# Antibody variants against a nitrite reductase small subunit

The target is the nitrite reductase (NAD(P)H) small subunit from Streptomycetaceae: MTAPTAPARTLVEIHDGTTWVPVVAYEELTPGRGVPVLLGTEQIALYRDTAGRLYALDHRDPFSGAYVMARGLLGSRAGVPVVASPMYKQAFDLRTGECLDEEGGPEGTSARLRVWPVRTGPGPGPGPA

Starting antibody Fv, with heavy (H:) and light (L:) chains each numbered sequentially: VH: QVQLQESGPGLVKPSETLSLTCTVSGFSVSDYNLHWVRQAPGKGLEWLGVILWLGWTFYNTPFTSRLTISVDTSKNQFSLKLSSVTAADTAVYYCARAEFPVMAHWGQGTLVTVSS VL: EIVLTQSPDFQSVTPKEKVTITCRASQSVPNRLHWYQQKPDQSPKLLIKHASTLQSGIPSRFSGSGSGTDFTLTINSLEAEDAATYYCQQDVNGRWTFGQGTKLEIK

A model of the two together, with the target as the first chain:
């Protein structure tokens, strides 16, 4: 008796500066939400928007220092896709990491999130029949 | 205009759950970060936790297993439940609203005594 | 955890004197240190935010300075109504912690 093979899954990959690293299955991401993922020692907020597009930004909120950005609210401002921090409400451009707000938060910290290249890539497929 | 008011029982028996409500006016509980802070008699201020504007909570480490902070948007209230209380939980309890990130608006405080 | 240590714990002061209270953080908190005043039987009141910014409605005799780990609250000409307990507070890394307090009494 052969066990049924697992269905193919699409992996989400993040580029670490050297190579593409698989971090999670695409189907495990909830549209309109983010999850924290680990890339080596880096904590990254990985978002899947309601249209299925992927974005990867730093998980650390630069205004609070807290690792919370994956819990942020996705949306848009004047056609710019954004995530709003759950801590102090600053909005960040999902494509550039630039902060769009100048209200709130402590002075003296960088207001920019790093942007990480992200894609769906080849993952392990089901075994040959 | 901005007002916060704590309410709840002044006396709670040991091992029971302390339950307080903060009723607010002049703003929506869903728009701000909302804190609970306490002060034992003759002692300093102790931060208990916060419920963020998106509904996430952060609790001070000693309270993570006993503390729940929640909002009721229909009543414009937020609340605190602290389980398994002892005499060490006797304190004045304050609710407060943040203004990025400072606690600029405070309730008047309510004394809760834990005694048999 | 970031610990805030205030000095002194208690100080007996004379009206019209300059009073200095310090707050030392166990880790850097850039300018994310705030000062509160609490008079007997009252709620805490925000005095200074972000190390040095005076809250609206607070008398100009209050000032704050410092950054990183060492912070100072100054009352330039003490008035009798300033008898209270003063707290520093920080909000770095999703944690809100208070110093132990500094009680000022009038001689």
């Amino acid at each position: 008796m052969t066990a049924p093979t697992a269905p193919a899954r699409t992996l989400v990959e993040i580029h670490d500066g050297t190579t593409w690293v698989p971090v999670v299955a695409y189907e495990e991401l909830t549209p309109g939400r983010g999850v924290p993922v680990l890339l080596g020692t880096e904590q990254i907020a990985l978002y899947r928007d309601t249209a299925g597009r992927l974005y990867a930004l730093d998980h650390r909120d630069p205004f609070s220092g807290a690792y919370v950005m994956a819990r942020g609210l996705l949306g848009s401002r004047a056609g710019v896709p954004v995530v709003a921090s759950p801590m102090y409400k600053q909005a960040f451009d999902l494509r550039t990491g630039e902060c769009l707000d100048e209200e709130g938060g402590p002075e003296g910290t960088s207001a920019r999130l790093r942007v990480w290249p992200v894609r769906t890539g080849p993952g392990p497929g089901p075994g040959p029949a | 205009q901005v007002q916060l008011q704590e309410s709840g029982p002044g006396l709670v028996k040991p091992s029971e759950t302390l339950s307080l409500t903060c009723t607010v006016s002049g703003f929506s509980v869903s728009d701000y970060n909302l804190h609970w802070v306490r002060q034992a008699p003759g002692k300093g201020l102790e931060w208990l936790g916060v419920i963020l504007w998106l509904g996430w909570t952060f609790y001070n480490t000693p309270f993570t297993s006993r503390l729940t902070i929640s909002v009721d948007t229909s009543k414009n209230q937020f609340s605190l439940k602290l389980s398994s209380v002892t005499a060490a939980d006797t304190a004045v309890y304050y609710c407060a609203r943040a203004e990025f990130p400072v606690m600029a608006h405070w309730g008047q405080g309510t004394l809760v005594t834990v005694s048999s | 955890e970031i610990v805030l240590t205030q000095s002194p714990d208690f100080q007996s002061v004379t009206p019209k004197e300059k009073v200095t209270i310090t707050c030392r953080a166990s880790q850097s908190v850039p300018n994310r240190l705030h000062w509160y005043q609490q008079k007997p039987d009252q709620s805490p009141k925000l005095l200074i935010k972000h190390a040095s910014t005076l809250q609206s409605g607070i008398p100009s005799r209050f000032s704050g300075s410092g950054s990183g780990t060492d912070f100072t609250l100054t009352i330039n000409s003490l008035e009798a109504e300033d008898a209270a307990t003063y707290y520093c507070q920080q909000d770095v890394n999703g944690r809100w912690t208070f110093g132990q307090g500094t009680k000022l009494e009038i001689k």

All structures and outcomes here come from computed predictions, not measurements.

## Variant 1

Problem: What does L:N93G, in CDR-L3, do to the starting design?

Solution: Predicted binding is essentially unchanged, and the starting design stays. Both asparagine and glycine form a backbone-to-backbone hydrogen bond with target S64, which probably makes the side chain dispensable.

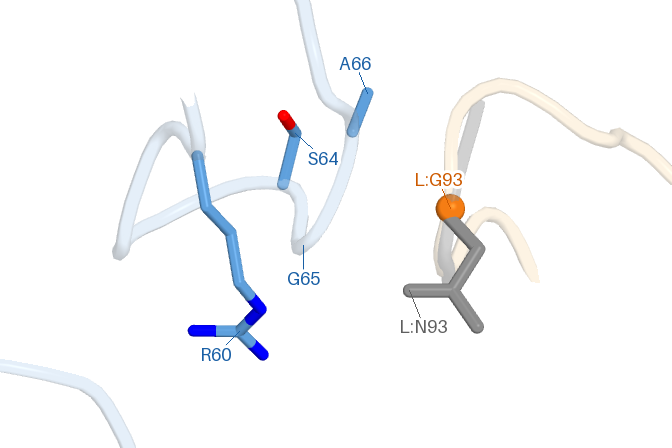
L:N93G (old side chain gray, new orange) with target R60, S64, G65 and A66 (blue). Each close-up shows one of several predicted models, with close polar atoms joined by dashes; a bond that most other predictions lack is treated as absent in the text.

## Variant 2

Problem: How do H:W56D in CDR-H2 and L:P30G in CDR-L1 fare together?

Solution: Predicted affinity rises, making this the best design so far. H:W56 lies against target R71 and hydrogen-bonds to its backbone; aspartate keeps the packing and forms a salt bridge, a plausible benefit of matching charges. L:G30 gives up proline's faint contact with target E107. Elsewhere, H:W53 gains packing against target S85 and L:D91 a backbone hydrogen bond to target Y88, although L:R32 nears the like-charged target R60. Neither swap can be credited alone.

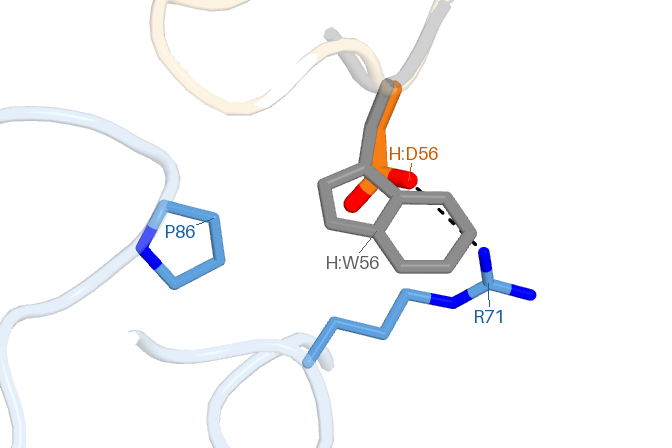
H:W56D with target R71 and P86.

## Variant 3

Problem: What follows from adding H:W53Q and H:D56E, both in CDR-H2?

Solution: Predicted binding is far weaker, and the pair is dropped. The variant cannot be placed reliably, so its contacts are unknown. H:W53 nestles against target L73, A84, S85, P86 and K89, a surface glutamine probably cannot cover. Glutamate preserves the charge at H:56, but its extra length could also matter.

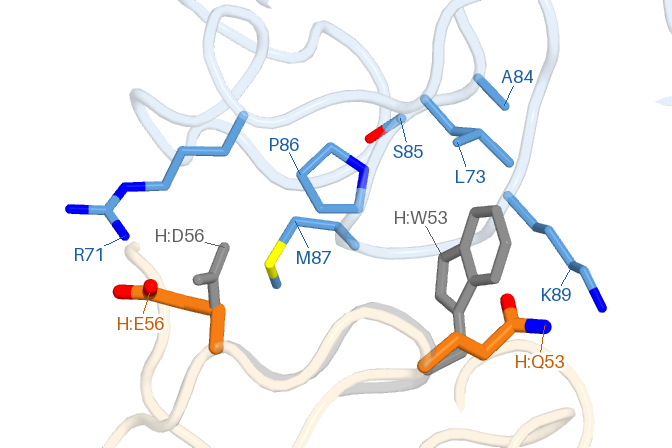
H:W53Q and H:D56E overlaid on the earlier pose, with target R71, L73, P86 and K89.

## Variant 4

Problem: H:F100G removes an aromatic ring from CDR-H3. What happens?

Solution: The modelled interface improves, and the swap is carried forward. Phenylalanine rests on target Y88 and K89, whereas glycine only grazes Y88, and H:W53 loses its packing against target S85. These losses do not explain the gain; glycine may let the loop adopt a more comfortable shape.

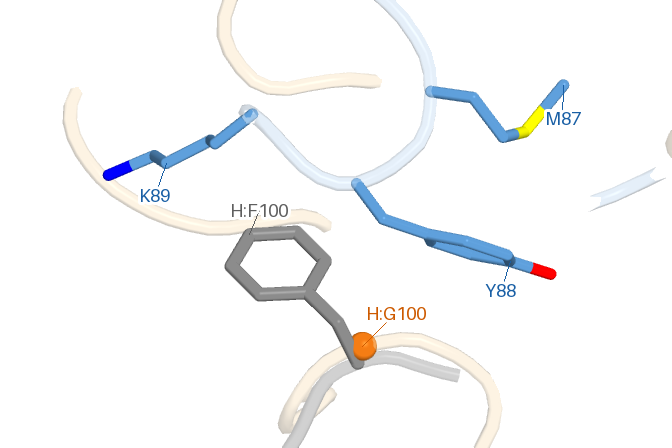
H:F100G with target M87, Y88 and K89.

## Variant 5

Problem: What is the effect of H:D31S in CDR-H1 with H:L54S in CDR-H2?

Solution: Predicted affinity falls sharply, so neither is kept. H:31 retains its backbone hydrogen bond to target K89. H:L54 covers target G72, L73 and P86, but serine reaches only P86, adding a hydrogen bond to its backbone. H:W53 also loses its bond to target S85. Reduced hydrophobic cover is a likely cause, though the swaps are not separated.

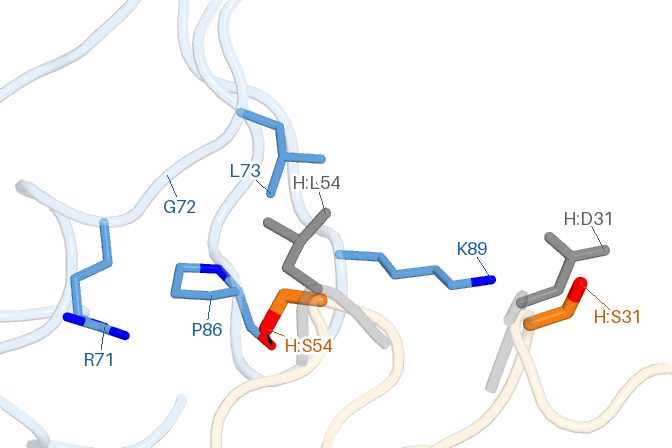
H:L54S and H:D31S with target G72, L73, P86 and K89.

## Variant 6

Problem: How does the design respond to L:D91N and L:N93E in CDR-L3?

Solution: It is predicted to bind much more weakly, and both swaps are discarded. The hydrogen bonds from L:91 to target Y88 and L:93 to target S64 survive, and glutamate adds contact with target G65. However, L:W96 no longer meets target M87. That loss or the relocated negative charge may be responsible.

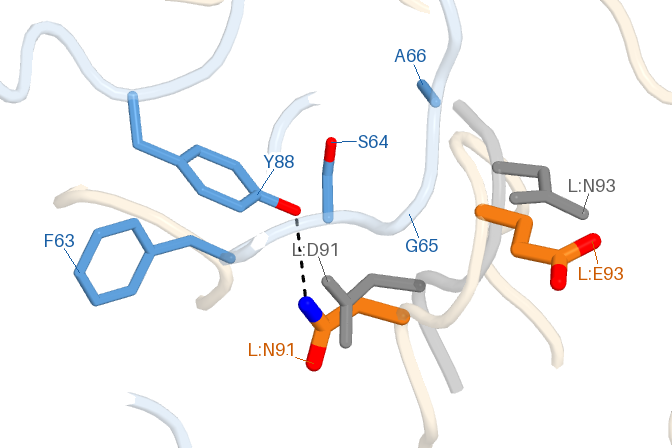
L:N93E and L:D91N with target S64, G65 and Y88.

## Variant 7

Problem: What do two tyrosines, L:N31Y in CDR-L1 and L:V92Y in CDR-L3, do?

Solution: Predicted binding is stronger, and both join the best design so far. L:N31 contacts target P106 and E107; tyrosine extends this to G108, and the backbone hydrogen bond shifts from E107 to P106. L:V92 merely brushes target S64, while tyrosine settles against G65. L:R32 also gains packing against target E107. Flat rings may suit the exposed backbone at these target glycines, though each swap's share is unknown.

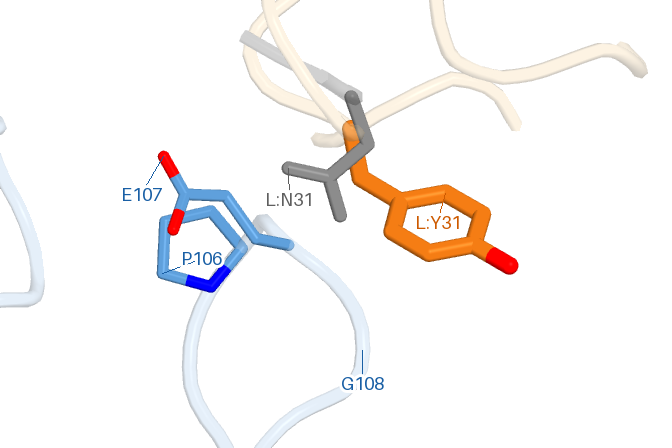
L:N31Y with target P106, E107 and G108.

## Variant 8

Problem: What if L:Y31N and L:R32Y move the tyrosine one place along CDR-L1?

Solution: The modelled interface deteriorates greatly, and the pair is rejected. L:N31 loses target P106 and G108. L:Y32 lies against target F63, S64 and P106 and keeps arginine's hydrogen bond to the P62 backbone, but lacks its F63 bond and E107 salt bridge. Losses at either position could contribute.

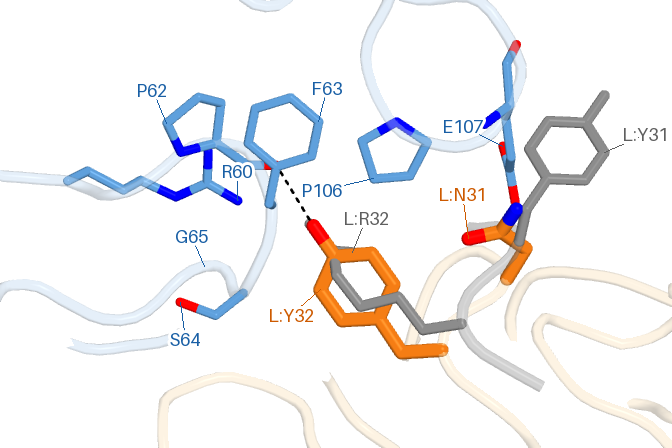
L:R32Y and L:Y31N with target P62, F63, S64, P106 and E107.

## Variant 9

Problem: How does H:D56S, in CDR-H2, compare with the best design so far?

Solution: The swap is predicted to be harmful, so aspartate stays. Serine hydrogen-bonds to target R71 but gives up the salt bridge and packing, while L:R32 loses packing against target E107. This suggests that R71 prefers a negative partner to a merely polar one.

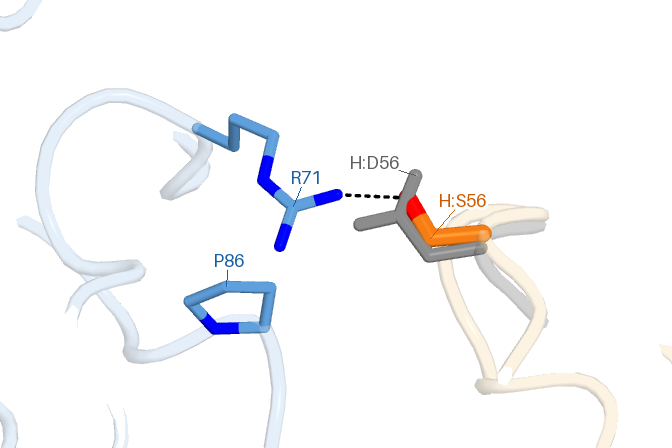
H:D56S with target R71 and P86.

## Variant 10

Problem: What results from H:W53A in CDR-H2 plus L:D91T in CDR-L3?

Solution: Predicted affinity falls steeply, and neither is retained. No dependable pose emerges. Alanine lacks the ring with which H:W53 packs and hydrogen-bonds around target P86, and threonine may not reproduce the bond from L:D91 to target Y88. Either could account for the decline.

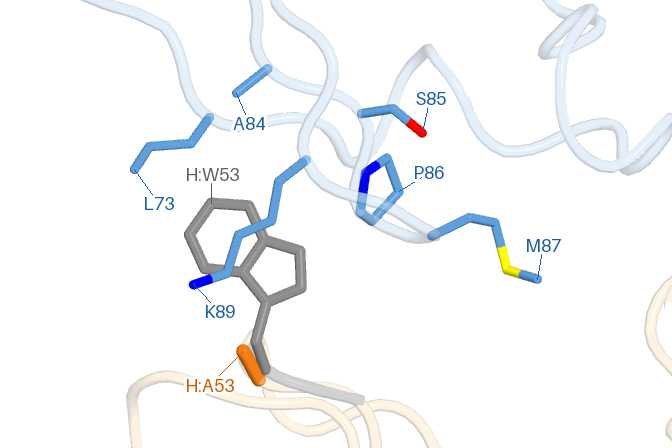
H:W53A overlaid on the earlier pose, with target L73, A84, S85, P86 and K89.

## Variant 11

Problem: What happens with L:R32K in CDR-L1 and L:D91N in CDR-L3?

Solution: This variant is predicted to bind far more weakly and is set aside. Lysine keeps the salt bridge to target E107 and touches S64, but loses arginine's hydrogen bonds to the P62 and F63 backbone. L:N91 still bonds to target Y88. L:Y31 loses its bond to target P106, and L:Y92 leaves target G65. Charge alone may be insufficient at L:32, although L:D91N could also be responsible.

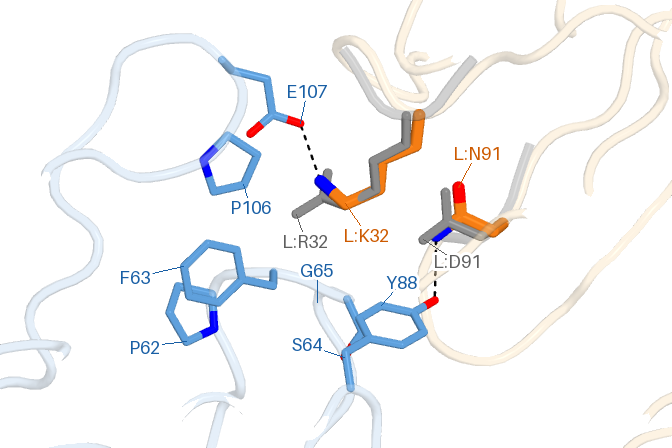
L:R32K and L:D91N with target P62, F63, Y88 and E107.

## Variant 12

Problem: How do two leucines in CDR-L1, L:G30L and L:R32L, perform?

Solution: Predicted binding is weaker, so both are dropped. L:30 trades faint contact with target P106 and E107 for faint contact with R60. L:L32 rests on target S64 without arginine's hydrogen bonds or salt bridge, and L:Y31 loses its bond to target P106. Hydrophobic contact seems a poor substitute for this polar network.

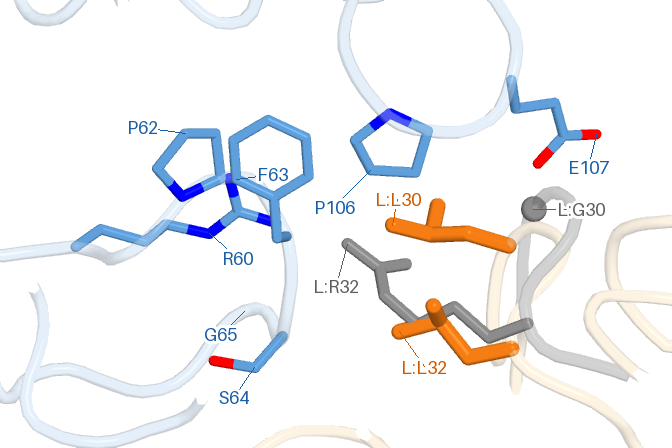
L:R32L and L:G30L with target R60, S64, P106 and E107.

## Variant 13

Problem: What does L:G30L do alone?

Solution: Predicted affinity falls, and glycine stays. Glycine skims target P106 and E107, while leucine finds no lasting contact. Its neighbours also change: L:Y31 loses its backbone bond to target P106, and L:R32 its packing against target P106 and E107. Glycine probably permits a loop shape that positions them.

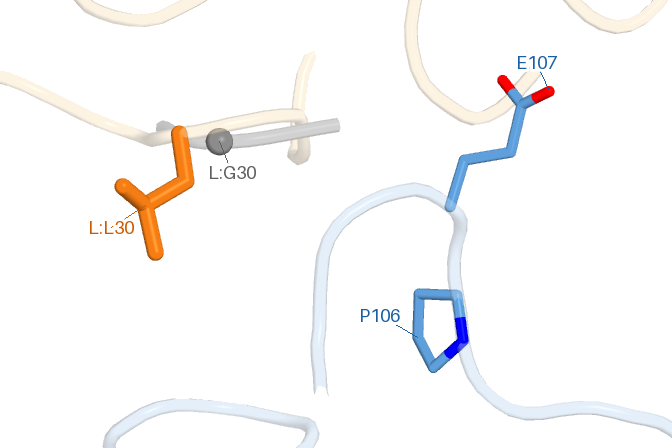
L:G30L with target P106 and E107.

## Variant 14

Problem: What comes of pairing H:D31M in CDR-H1 with L:R32N in CDR-L1?

Solution: The modelled interface deteriorates, and the pair is not kept. H:M31 preserves the backbone hydrogen bond to target K89. L:N32 still bonds to the target's F63 backbone but loses P62, P106 and E107, and L:Y31 loses its bond to target P106. Asparagine's shorter reach and missing charge are plausible causes, though H:D31M may contribute.

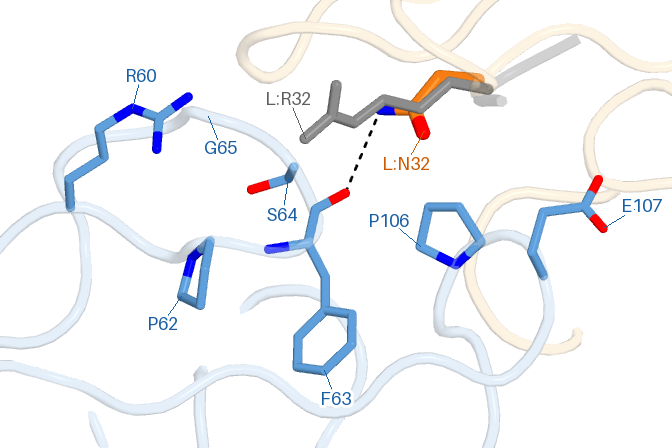
L:R32N with target P62, F63, P106 and E107.

## Variant 15

Problem: How do H:N33R in CDR-H1 and H:L52F in CDR-H2 affect the design?

Solution: Together they are predicted to be very harmful and are discarded. H:N33 hydrogen-bonds to the backbone of target M87, and H:L52 presses against the same residue. Larger side chains may crowd this spot, but there is no trustworthy pose to confirm it.

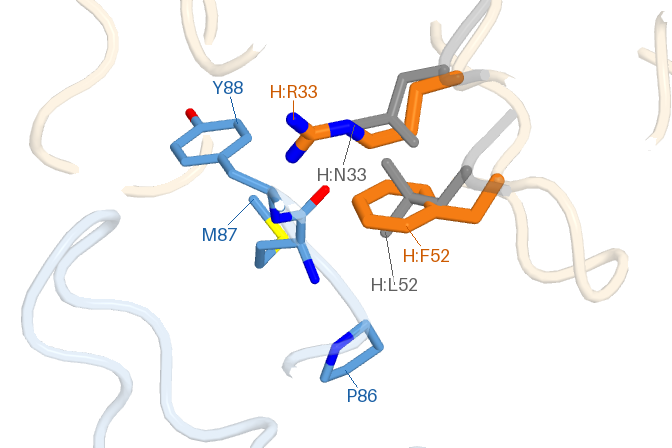
H:N33R and H:L52F overlaid on the earlier pose, with target P86, M87 and Y88.

## Variant 16

Problem: What about H:L52Y in CDR-H2 with L:R32M in CDR-L1?

Solution: Predicted binding is much weaker, leaving the best design so far unchanged. Tyrosine still meets target M87, but H:F58 and L:W96 no longer do, suggesting crowding. L:M32 contacts target S64, P106 and E107 without arginine's polar bonds, and L:Y92 loses target G65. Both swaps may contribute.

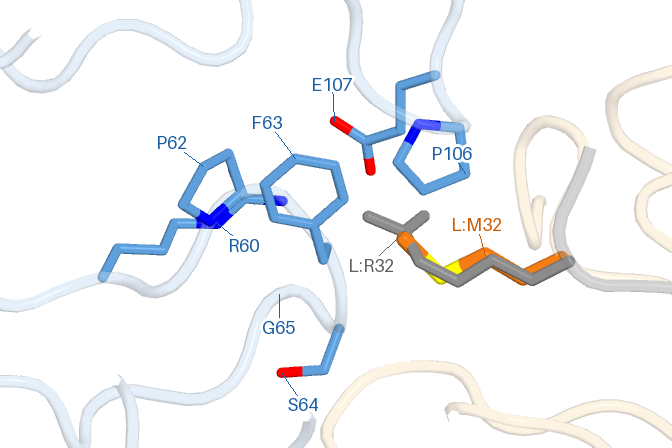
L:R32M with target S64, P106 and E107.

## Variant 17

Problem: What does H:W53Q, in CDR-H2, do by itself?

Solution: Predicted affinity falls sharply, so tryptophan stays. It spans target L73, A84, P86 and K89 and hydrogen-bonds to the S85 and P86 backbone, whereas the glutamine variant has no reliable pose. Glutamine can also donate hydrogen bonds, so the broad, rigid ring probably matters. This swap alone could explain variant 3.

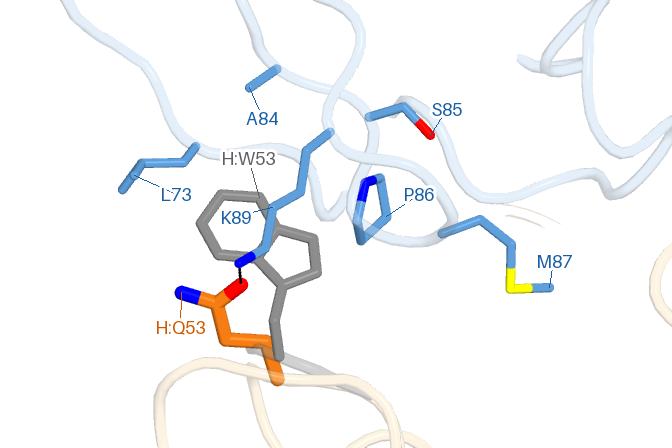
H:W53Q overlaid on the earlier pose, with target L73, A84, S85, P86 and K89.

## The final design

Variant 7 is the overall best, carrying H:W56D, H:F100G, L:P30G, L:N31Y and L:V92Y. It is predicted to bind far more tightly than the start, with a confidently modelled interface.

Final sequence: VH: QVQLQESGPGLVKPSETLSLTCTVSGFSVSDYNLHWVRQAPGKGLEWLGVILWLGDTFYNTPFTSRLTISVDTSKNQFSLKLSSVTAADTAVYYCARAEGPVMAHWGQGTLVTVSS VL: EIVLTQSPDFQSVTPKEKVTITCRASQSVGYRLHWYQQKPDQSPKLLIKHASTLQSGIPSRFSGSGSGTDFTLTINSLEAEDAATYYCQQDYNGRWTFGQGTKLEIK

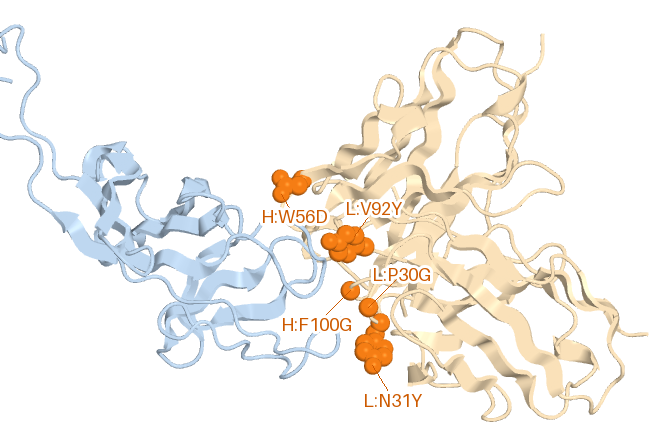
The final complex, with the target pale blue, the binder pale orange and side chains that differ from the start as orange spheres.

## What this target wants

Around target L73 and P86, the predictions favor tryptophan at H:53 and probably a hydrophobic residue such as H:L54. Target R71 is best served by aspartate at H:56. Target M87 and Y88 are held by H:N33, H:L52, H:F58, H:P101, L:D91 and L:W96; paired swaps caution against enlarging H:33 or H:52, or replacing the acid at L:91.

At L:32, the predictions favor arginine, which links the target's P62 and F63 backbone to E107, although every replacement comes with a second swap. Tyrosines at L:31 and L:92 are favored as a pair, covering target P106 to G108 and G65.

Bulk is best avoided at H:100 and L:30, where glycine is predicted to outperform phenylalanine and leucine, respectively. L:93 bonds through its backbone and appears to need no side chain.